# Reading a nanobody interface on the DUF3006 domain, substitution by substitution

## The site and the starting design

The difficulty with this site is that it asks for two kinds of chemistry at once. One side is a helix with a greasy face (Val69, Leu72, Leu73, Leu76) edged by the basic Arg66 and Lys77. The other is a strand region carrying Asp8, Arg9 and Leu18, next to a run of three acids, Glu22, Glu23 and Glu24. Glu40 adds another negative charge nearby. A binder has to cover the grease without leaving the charges unanswered.

The target is a DUF3006 domain-containing protein from Bacillales, and the binder is a nanobody. Every structure and every binding outcome below was computed by a model; none of it is an experimental result.

Target: MSKKYTLDRIEEGKYVFLEYPEEENQLLIQVDQVDEIFHEGDIVSISSEEQQYRIELLIDETHITREKVNNLLEKLKNKK

Starting binder: EVQLVESGGGLVQAGGSLRLSCVASGIPYLSGLMAWYRQPPGNERDWVATIYREELIYADSVKGRFTVSRDNAKNTLYLQMNSLEPEDTATYYCWDYFRQIWGQGTLVTVSS

Residues are counted sequentially along each chain, not by an antibody numbering scheme. "The template" means the running best design, and each trial is compared with it.

## CDR1 and the tip of CDR3

Trial 1. According to the prediction, histidine in place of Tyr29 together with phenylalanine in place of Leu33 made the binder far better at holding the target. Both CDR1 substitutions entered the template. Tyr29 had rested on the target's Arg9, Val16, Leu18 and Gln26. His29 kept Leu18, touched Glu24, and its side chain hydrogen-bonded to the backbone of Glu23 and Glu24. Phe33 kept Leu33's contact with Leu72 but not the one with Val69. Histidine can carry positive charge, which may suit the acidic run, though the pair was never separated.

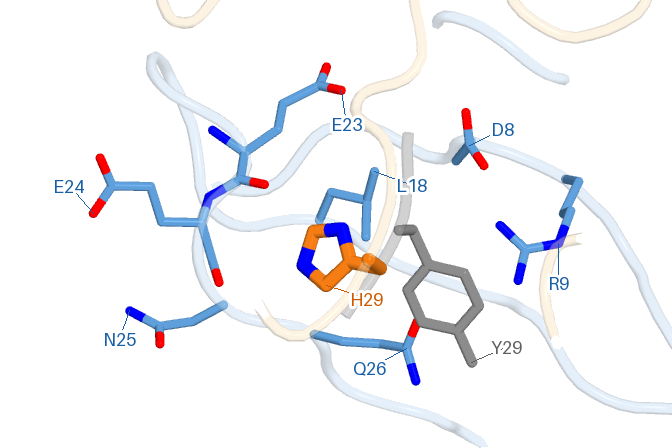
Histidine in place of the binder's Tyr29, near the target's Arg9, Leu18, Glu23 and Glu24; the old side chain is gray, the new one orange and the target's residues blue. Each close-up shows one of several predicted models, with close polar atoms joined by dashes; some don't hold up in repeat predictions, and the text doesn't count them.

Trial 2. Predicted binding of the target after lysine in place of Arg99 improved, and Lys99 joined the template. This CDR3 residue faces the acids. The arginine side chain had hydrogen-bonded to the backbone of the target's Glu23 and touched Glu24. Lysine kept both and added a hydrogen bond to the backbone of Glu22. Since both side chains are positive, the extra hydrogen bond is a likelier reason than charge.

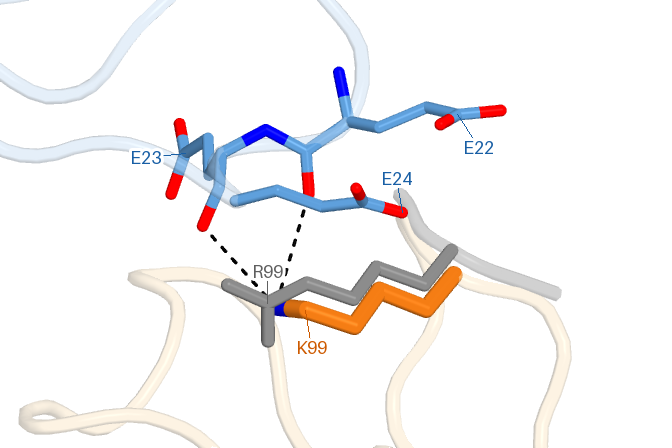
Lysine in place of the binder's Arg99, beside the target's Glu22, Glu23 and Glu24.

## Three loops between the acids and the helix

Trial 3. Log: lysine in place of Ser31 plus serine in place of Ile57, versus the template -> predicted far worse. The template stayed as it was. Ser31, in CDR1, had only grazed the target's Leu18 and Glu23, while Ile57, in CDR2, sat against Leu73 and Lys77. The model could not place the variant reliably, so its new contacts are unknown. Small, polar serine is probably a poor cover for Leu73, but the share of Lys31 cannot be told apart.

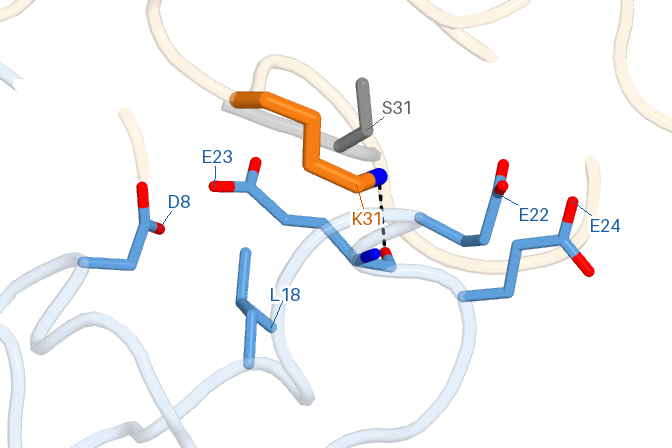
Lysine in place of the binder's Ser31, near the target's Leu18, Glu22, Glu23 and Glu24.

Trial 4. According to the prediction, tyrosine in place of Gly32 with lysine in place of Phe98 made the binder far worse at holding the target, so neither was kept. Gly32, in CDR1, lost its backbone hydrogen bond to the target's Glu23, and Tyr32 merely brushed Thr6 and Asp8. In CDR3, Phe98 had lain against Glu22 and Glu23; Lys98 formed a salt bridge with Glu23. The whole binder shifted, and His29 traded its contacts with Glu24 and Gln26 for Arg9. Tyrosine's bulk, where glycine has no side chain, may have forced the shift.

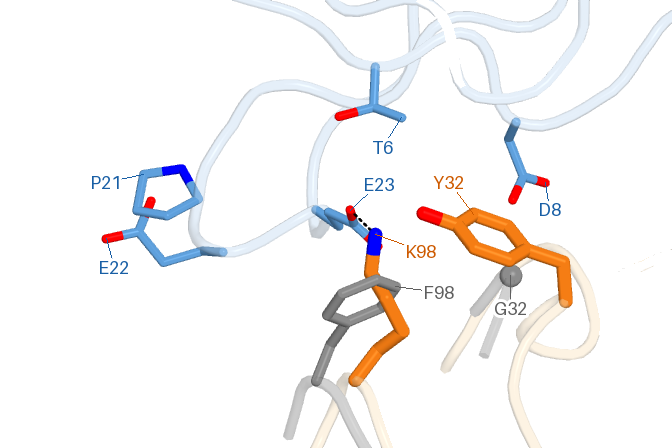
Tyrosine in place of the binder's Gly32 and lysine in place of Phe98, near the target's Thr6, Asp8, Glu22 and Glu23.

Trial 5. Predicted binding of the target after phenylalanine in place of Tyr97 and leucine in place of Phe98 improved. Both CDR3 substitutions were carried forward. Phe97 kept the contact with the target's Leu72, and Leu98 kept those with Glu22 and Glu23. Elsewhere, His29 lost its hydrogen bond to the backbone of Glu24. Dropping tyrosine's hydroxyl beside a greasy leucine may have helped, but the contacts hardly changed and do not really account for the gain.

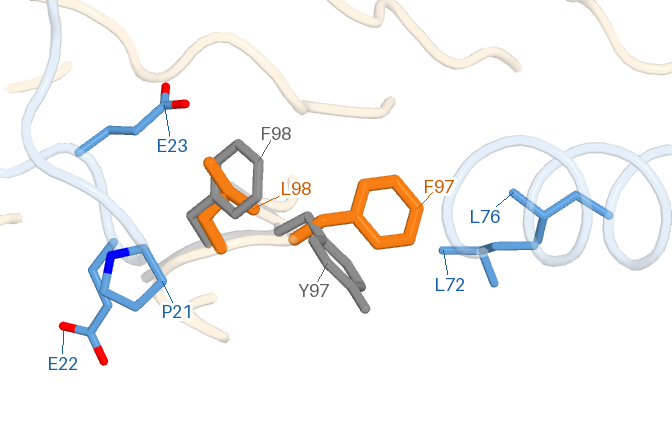
Phenylalanine in place of the binder's Tyr97 and leucine in place of Phe98, near the target's Glu22, Glu23, Leu72 and Leu76.

Trial 6. Log: asparagine in place of Pro28 plus serine in place of Gly32, versus the template -> predicted worse. The template was unchanged. In CDR1, neither Pro28 nor Asn28 held a steady contact. Ser32 preserved the backbone hydrogen bond to the target's Glu23 and added another to the same residue. Ile57 also gained Leu76. Against that, His29 came away from Glu24, Arg53 from Thr6, and Glu55 lost its salt bridge with Arg66. That lost charge pairing may have outweighed the gains.

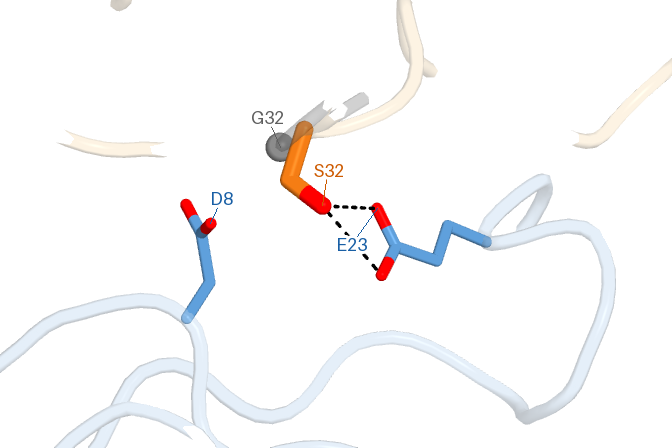
Serine in place of the binder's Gly32, near the target's Asp8 and Glu23.

Trial 7. According to the prediction, isoleucine in place of Ser31, glutamine in place of Tyr52 and tyrosine in place of Arg53 together made the binder far worse at holding the target. None was kept. Ser31 had little contact to lose. In CDR2, Tyr52 had covered the target's Arg66 and Val69, while Arg53 touched Thr6 and Asp8 and made salt bridges with Asp8 and Glu23. No dependable placement came out for the variant. Neutral tyrosine cannot replace arginine's charge between two acids, a probable part of the loss.

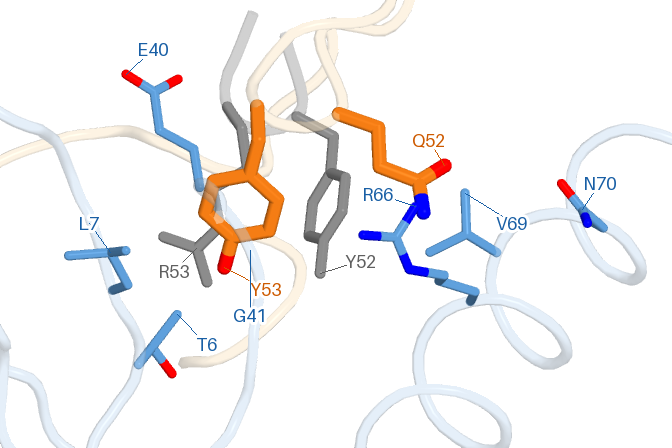
Glutamine in place of the binder's Tyr52 and tyrosine in place of Arg53, near the target's Thr6, Glu40, Arg66 and Val69.

Trial 8. Predicted binding of the target after serine in place of Gly32 and leucine in place of Phe33 deteriorated, and the template stood. Ser32 again made two hydrogen bonds to the target's Glu23. Phe33 had lain on Val69 and Leu72; Leu33 only skimmed Leu72. Arg53 lost Thr6, Asp8 and its salt bridge with Glu23. New contacts from Pro28 to Gln26, His29 to the backbone of Glu23, and Ile57 to Leu76 did not compensate. Leucine, smaller than phenylalanine, may cover the helix less fully.

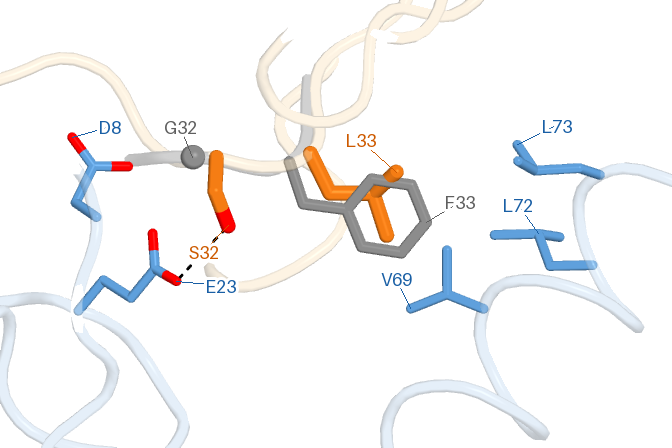
Serine in place of the binder's Gly32 and leucine in place of Phe33, near the target's Glu23, Val69 and Leu72.

Trial 9. Log: arginine in place of Lys99, versus the template -> predicted worse. Lysine therefore stayed. Its side chain had hydrogen-bonded to the backbone of the target's Glu22 and Glu23 and touched Glu24; arginine kept only the bond to Glu22. Ile27 also left Glu24, and Gly32 lost its backbone hydrogen bond to Glu23, while His29 gained one to Gln26. With the charge unchanged, the lost contacts are the likelier reason. This was a single substitution, so the effect belongs to position 99.

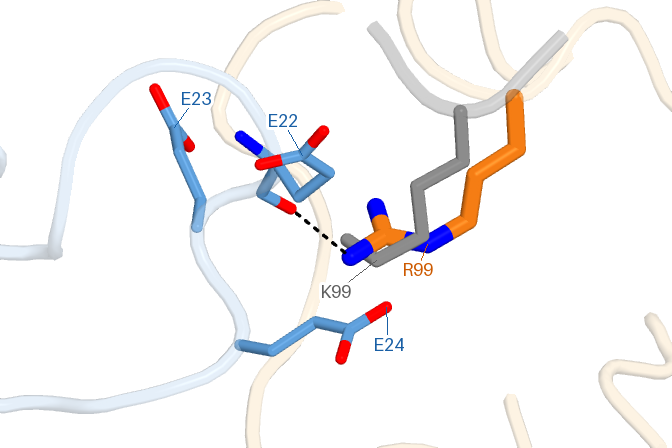
Arginine in place of the binder's Lys99, beside the target's Glu22, Glu23 and Glu24.

Trial 10. According to the prediction, glycine in place of Pro28, serine in place of Gly32 and tyrosine in place of Phe97 made the binder worse at holding the target. The template did not change. Gly28 brushed the target's Glu24, and Ser32 behaved as before. Phe97 had rested on Leu72, but Tyr97 made only slight contact with Leu76. Ile57 gained Leu76, while Ile27 lost Glu24, Trp47 lost Lys77 and Arg53 lost Thr6. Tyrosine's polar hydroxyl may suit this greasy face less well, though three changes share the result.

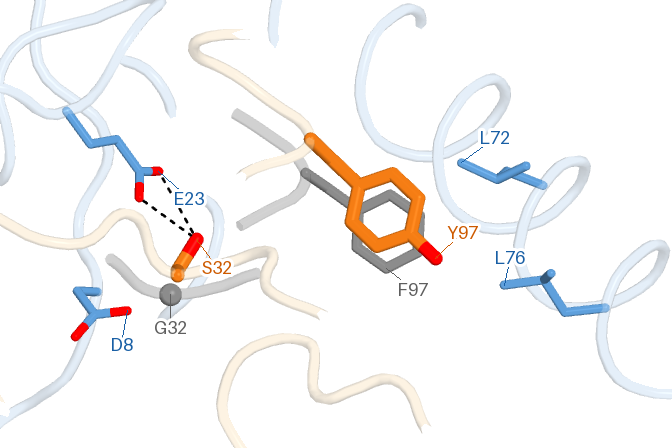
Serine in place of the binder's Gly32 and tyrosine in place of Phe97, near the target's Asp8, Glu23, Leu72 and Leu76.

## The start of CDR1

Trial 11. Predicted binding of the target after alanine in place of Ile27, asparagine in place of Pro28 and leucine in place of Gln100 improved. All three entered the template. Ala27 still touched the target's Glu24. Asn28 now paired backbone to backbone with Glu24 and hydrogen-bonded to Asn25, where Pro28 had held nothing steady. Leu100, in CDR3, made no steady contact, as before. His29 gained a hydrogen bond to Arg9 and a backbone pairing with Glu24, though it, Arg53 and Leu98 each gave up a packing contact. Asparagine's polar side chain can hydrogen-bond where proline's cannot, a possible reason.

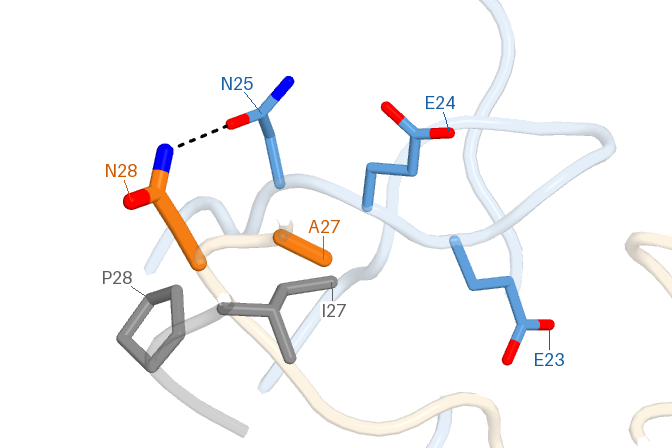
Alanine in place of the binder's Ile27 and asparagine in place of Pro28, near the target's Glu23, Glu24 and Asn25.

Trial 12. Log: phenylalanine in place of His29, alanine in place of Leu56 and arginine in place of Lys99, versus the template -> predicted far worse. None was adopted. His29 had hydrogen-bonded to the target's Arg9 and rested on Leu18 and Gln26; Lys99 had held the backbone of Glu22. Leu56, in CDR2, had no steady contact. The variant's position was too uncertain to read. Phenylalanine's side chain cannot hydrogen-bond to Arg9, which may have contributed.

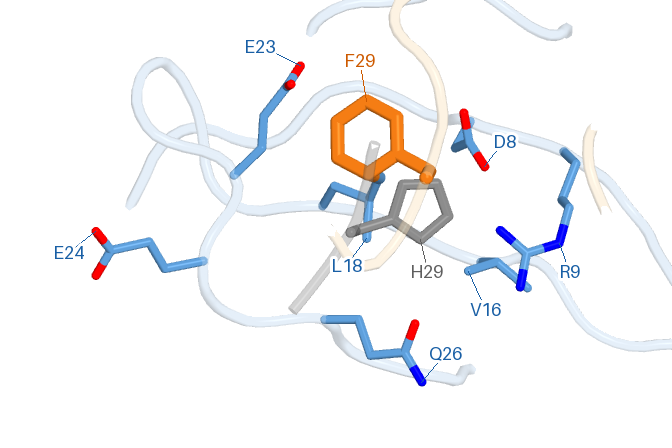
Phenylalanine in place of the binder's His29, near the target's Arg9, Leu18, Glu24 and Gln26.

Trial 13. According to the prediction, glycine in place of Asn28, tyrosine in place of His29 and tyrosine in place of Arg53 made the binder far worse at holding the target. The template stayed. Gly28 kept only faint contact with the target's Glu23 and Glu24. Tyr29 still covered Leu18 and Gln26 but lost the hydrogen bond to Arg9. Tyr53 lay against Asp8, Glu40 and Gly41 without either salt bridge. Lys99 gained a salt bridge with Glu23, yet the binder's Asp96 came close to that same acid. The missing charge at position 53 is a plausible cause among several.

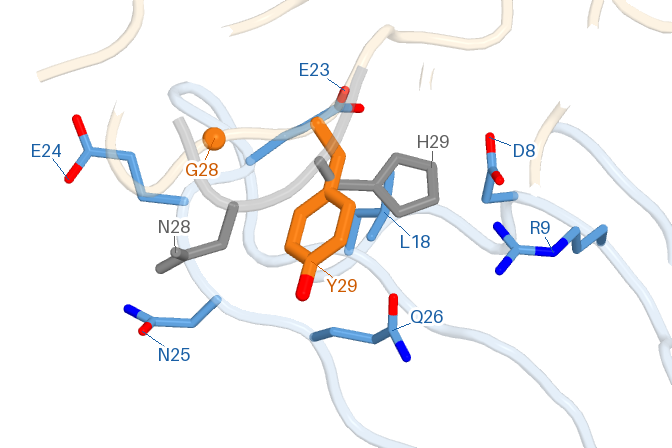
Glycine in place of the binder's Asn28 and tyrosine in place of His29, near the target's Arg9, Leu18, Glu24 and Asn25.

## CDR2 and CDR3 beside the acids

Trial 14. Predicted binding of the target after lysine in place of Tyr52, isoleucine in place of Arg53 and arginine in place of Lys99 deteriorated greatly. All three were dropped. Tyr52 had covered the target's Val69, Arg53 had bridged Asp8 and Glu23, and Lys99 had held the backbone of Glu22. The model settled on no reliable arrangement for the variant. Uncharged isoleucine cannot answer the two acids, which probably hurt, but the three effects stay entangled.

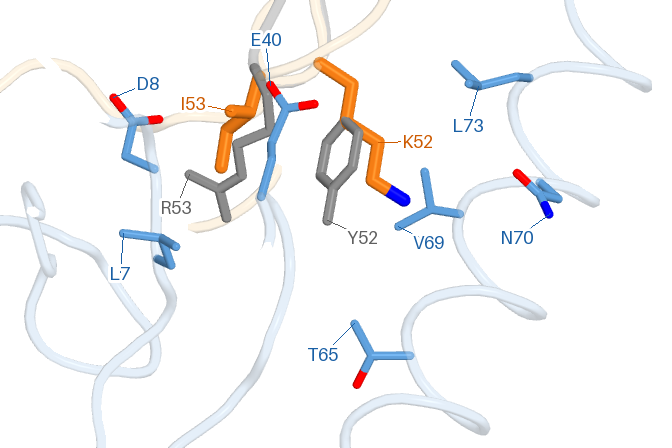
Lysine in place of the binder's Tyr52 and isoleucine in place of Arg53, laid onto the earlier design's pose, near the target's Asp8, Glu40 and Val69.

Trial 15. Log: isoleucine in place of Arg53 plus isoleucine in place of Lys99, versus the template -> predicted far worse. The template was kept. The starting contacts were those just described for Arg53 and Lys99, and again the variant had no trustworthy placement. Two positive charges facing the target's acids were removed together, a likely reason for the size of the loss.

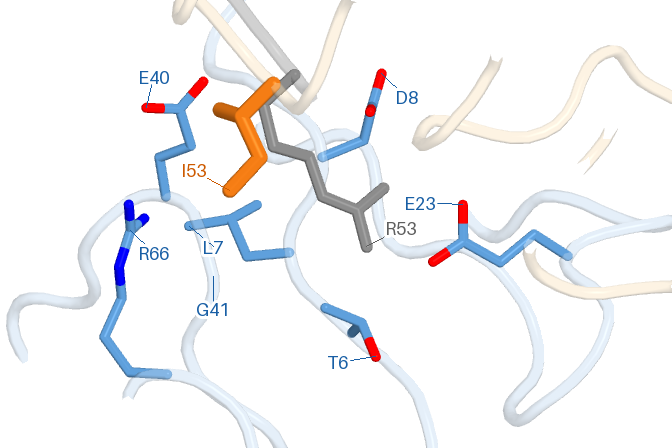
Isoleucine in place of the binder's Arg53, laid onto the earlier design's pose, near the target's Asp8, Glu23 and Glu40.

Trial 16. According to the prediction, histidine in place of Arg53 with alanine in place of Glu55 made the binder far worse at holding the target, and the template stood. His53 touched the target's Thr6 and Asp8 and hydrogen-bonded to Asp8, but both salt bridges were gone. Glu55 had paired with Arg66 despite lying near Glu40; Ala55 held nothing steady. Val2, Ala27 and the backbone of Asn28 all let go of Glu24. Lost charge pairing is the simplest inference, shared between the two positions.

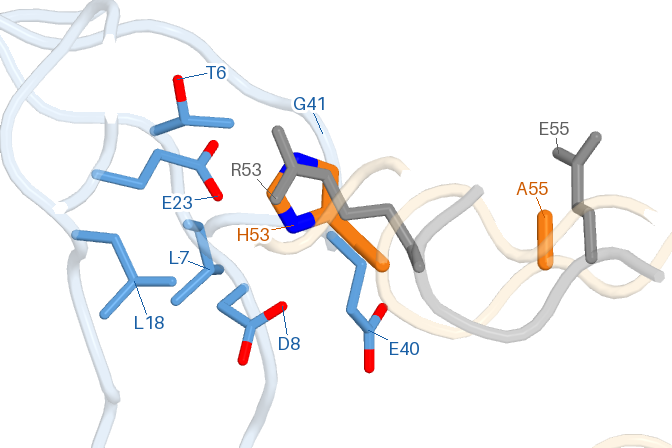
Histidine in place of the binder's Arg53 and alanine in place of Glu55, near the target's Thr6, Asp8, Glu23 and Glu40.

Trial 17. Predicted binding of the target after threonine in place of Asn28 and arginine in place of Lys99 deteriorated greatly, so neither was adopted. Thr28 only grazed the target's Glu24, losing the backbone pairing there and the hydrogen bond to Asn25. Arg99 formed a salt bridge with Glu24 but lost its hold on the backbone of Glu22. His29 exchanged Arg9 for Glu23 and Glu24, and Val2 and Ala27 left Glu24. Positive charge at position 99 was evidently not enough by itself.

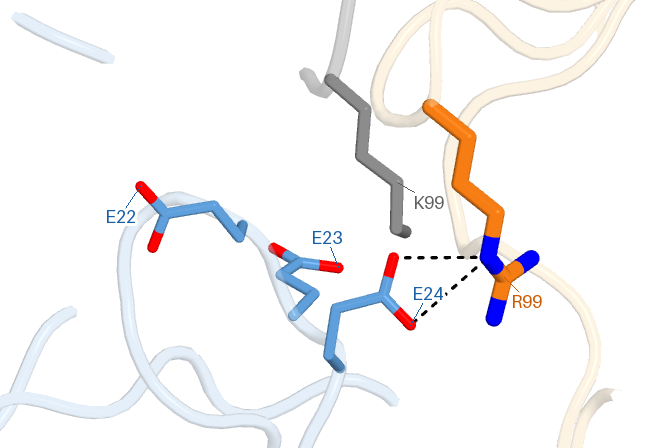
Arginine in place of the binder's Lys99, beside the target's Glu22, Glu23 and Glu24.

## The best design and what this target wants

The best design was the template set in trial 11, predicted to bind far better than the starting one.

Final binder: EVQLVESGGGLVQAGGSLRLSCVASGANHLSGFMAWYRQPPGNERDWVATIYREELIYADSVKGRFTVSRDNAKNTLYLQMNSLEPEDTATYYCWDFLKLIWGQGTLVTVSS

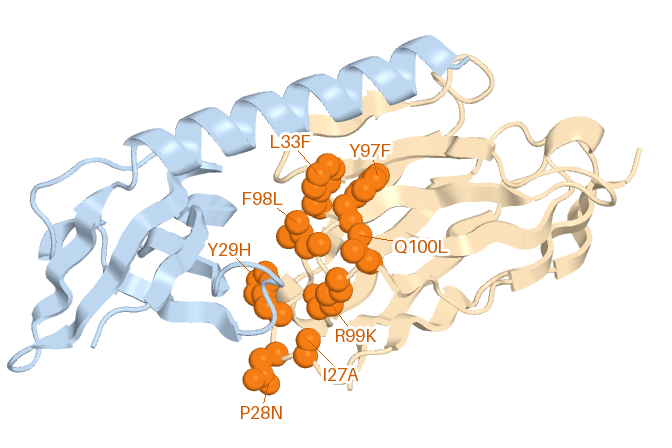
The whole final complex, with the target pale blue, the binder pale orange, and the side chains that differ from the start shown as orange spheres.

Against the acids, the predictions favor lysine at position 99. This is the best-supported lesson, because arginine was compared with it alone in both directions and came out behind each time. They also favor arginine at 53, bridging the target's Asp8 and Glu23: tyrosine, isoleucine and histidine there all appeared in far worse variants, though always alongside other changes.

In CDR1, histidine at 29 is favored over tyrosine and phenylalanine, again only in combinations. Gly32 is best left alone, since tyrosine and serine both came with losses, even though serine added a hydrogen bond. Asparagine at 28 is a weaker recommendation: it was part of one worse variant and one better one, so its value may depend on its neighbors.

Against the helix, the predictions favor greasy or aromatic cover: phenylalanine at 33 and 97, isoleucine at 57 and tyrosine at 52. Glu55 is worth keeping for its pairing with the target's Arg66. None of these was tested alone. What to avoid is removing positive charge near the target's acids, putting small polar residues over its leucines, and counting a new hydrogen bond or salt bridge as a gain before checking what was lost elsewhere.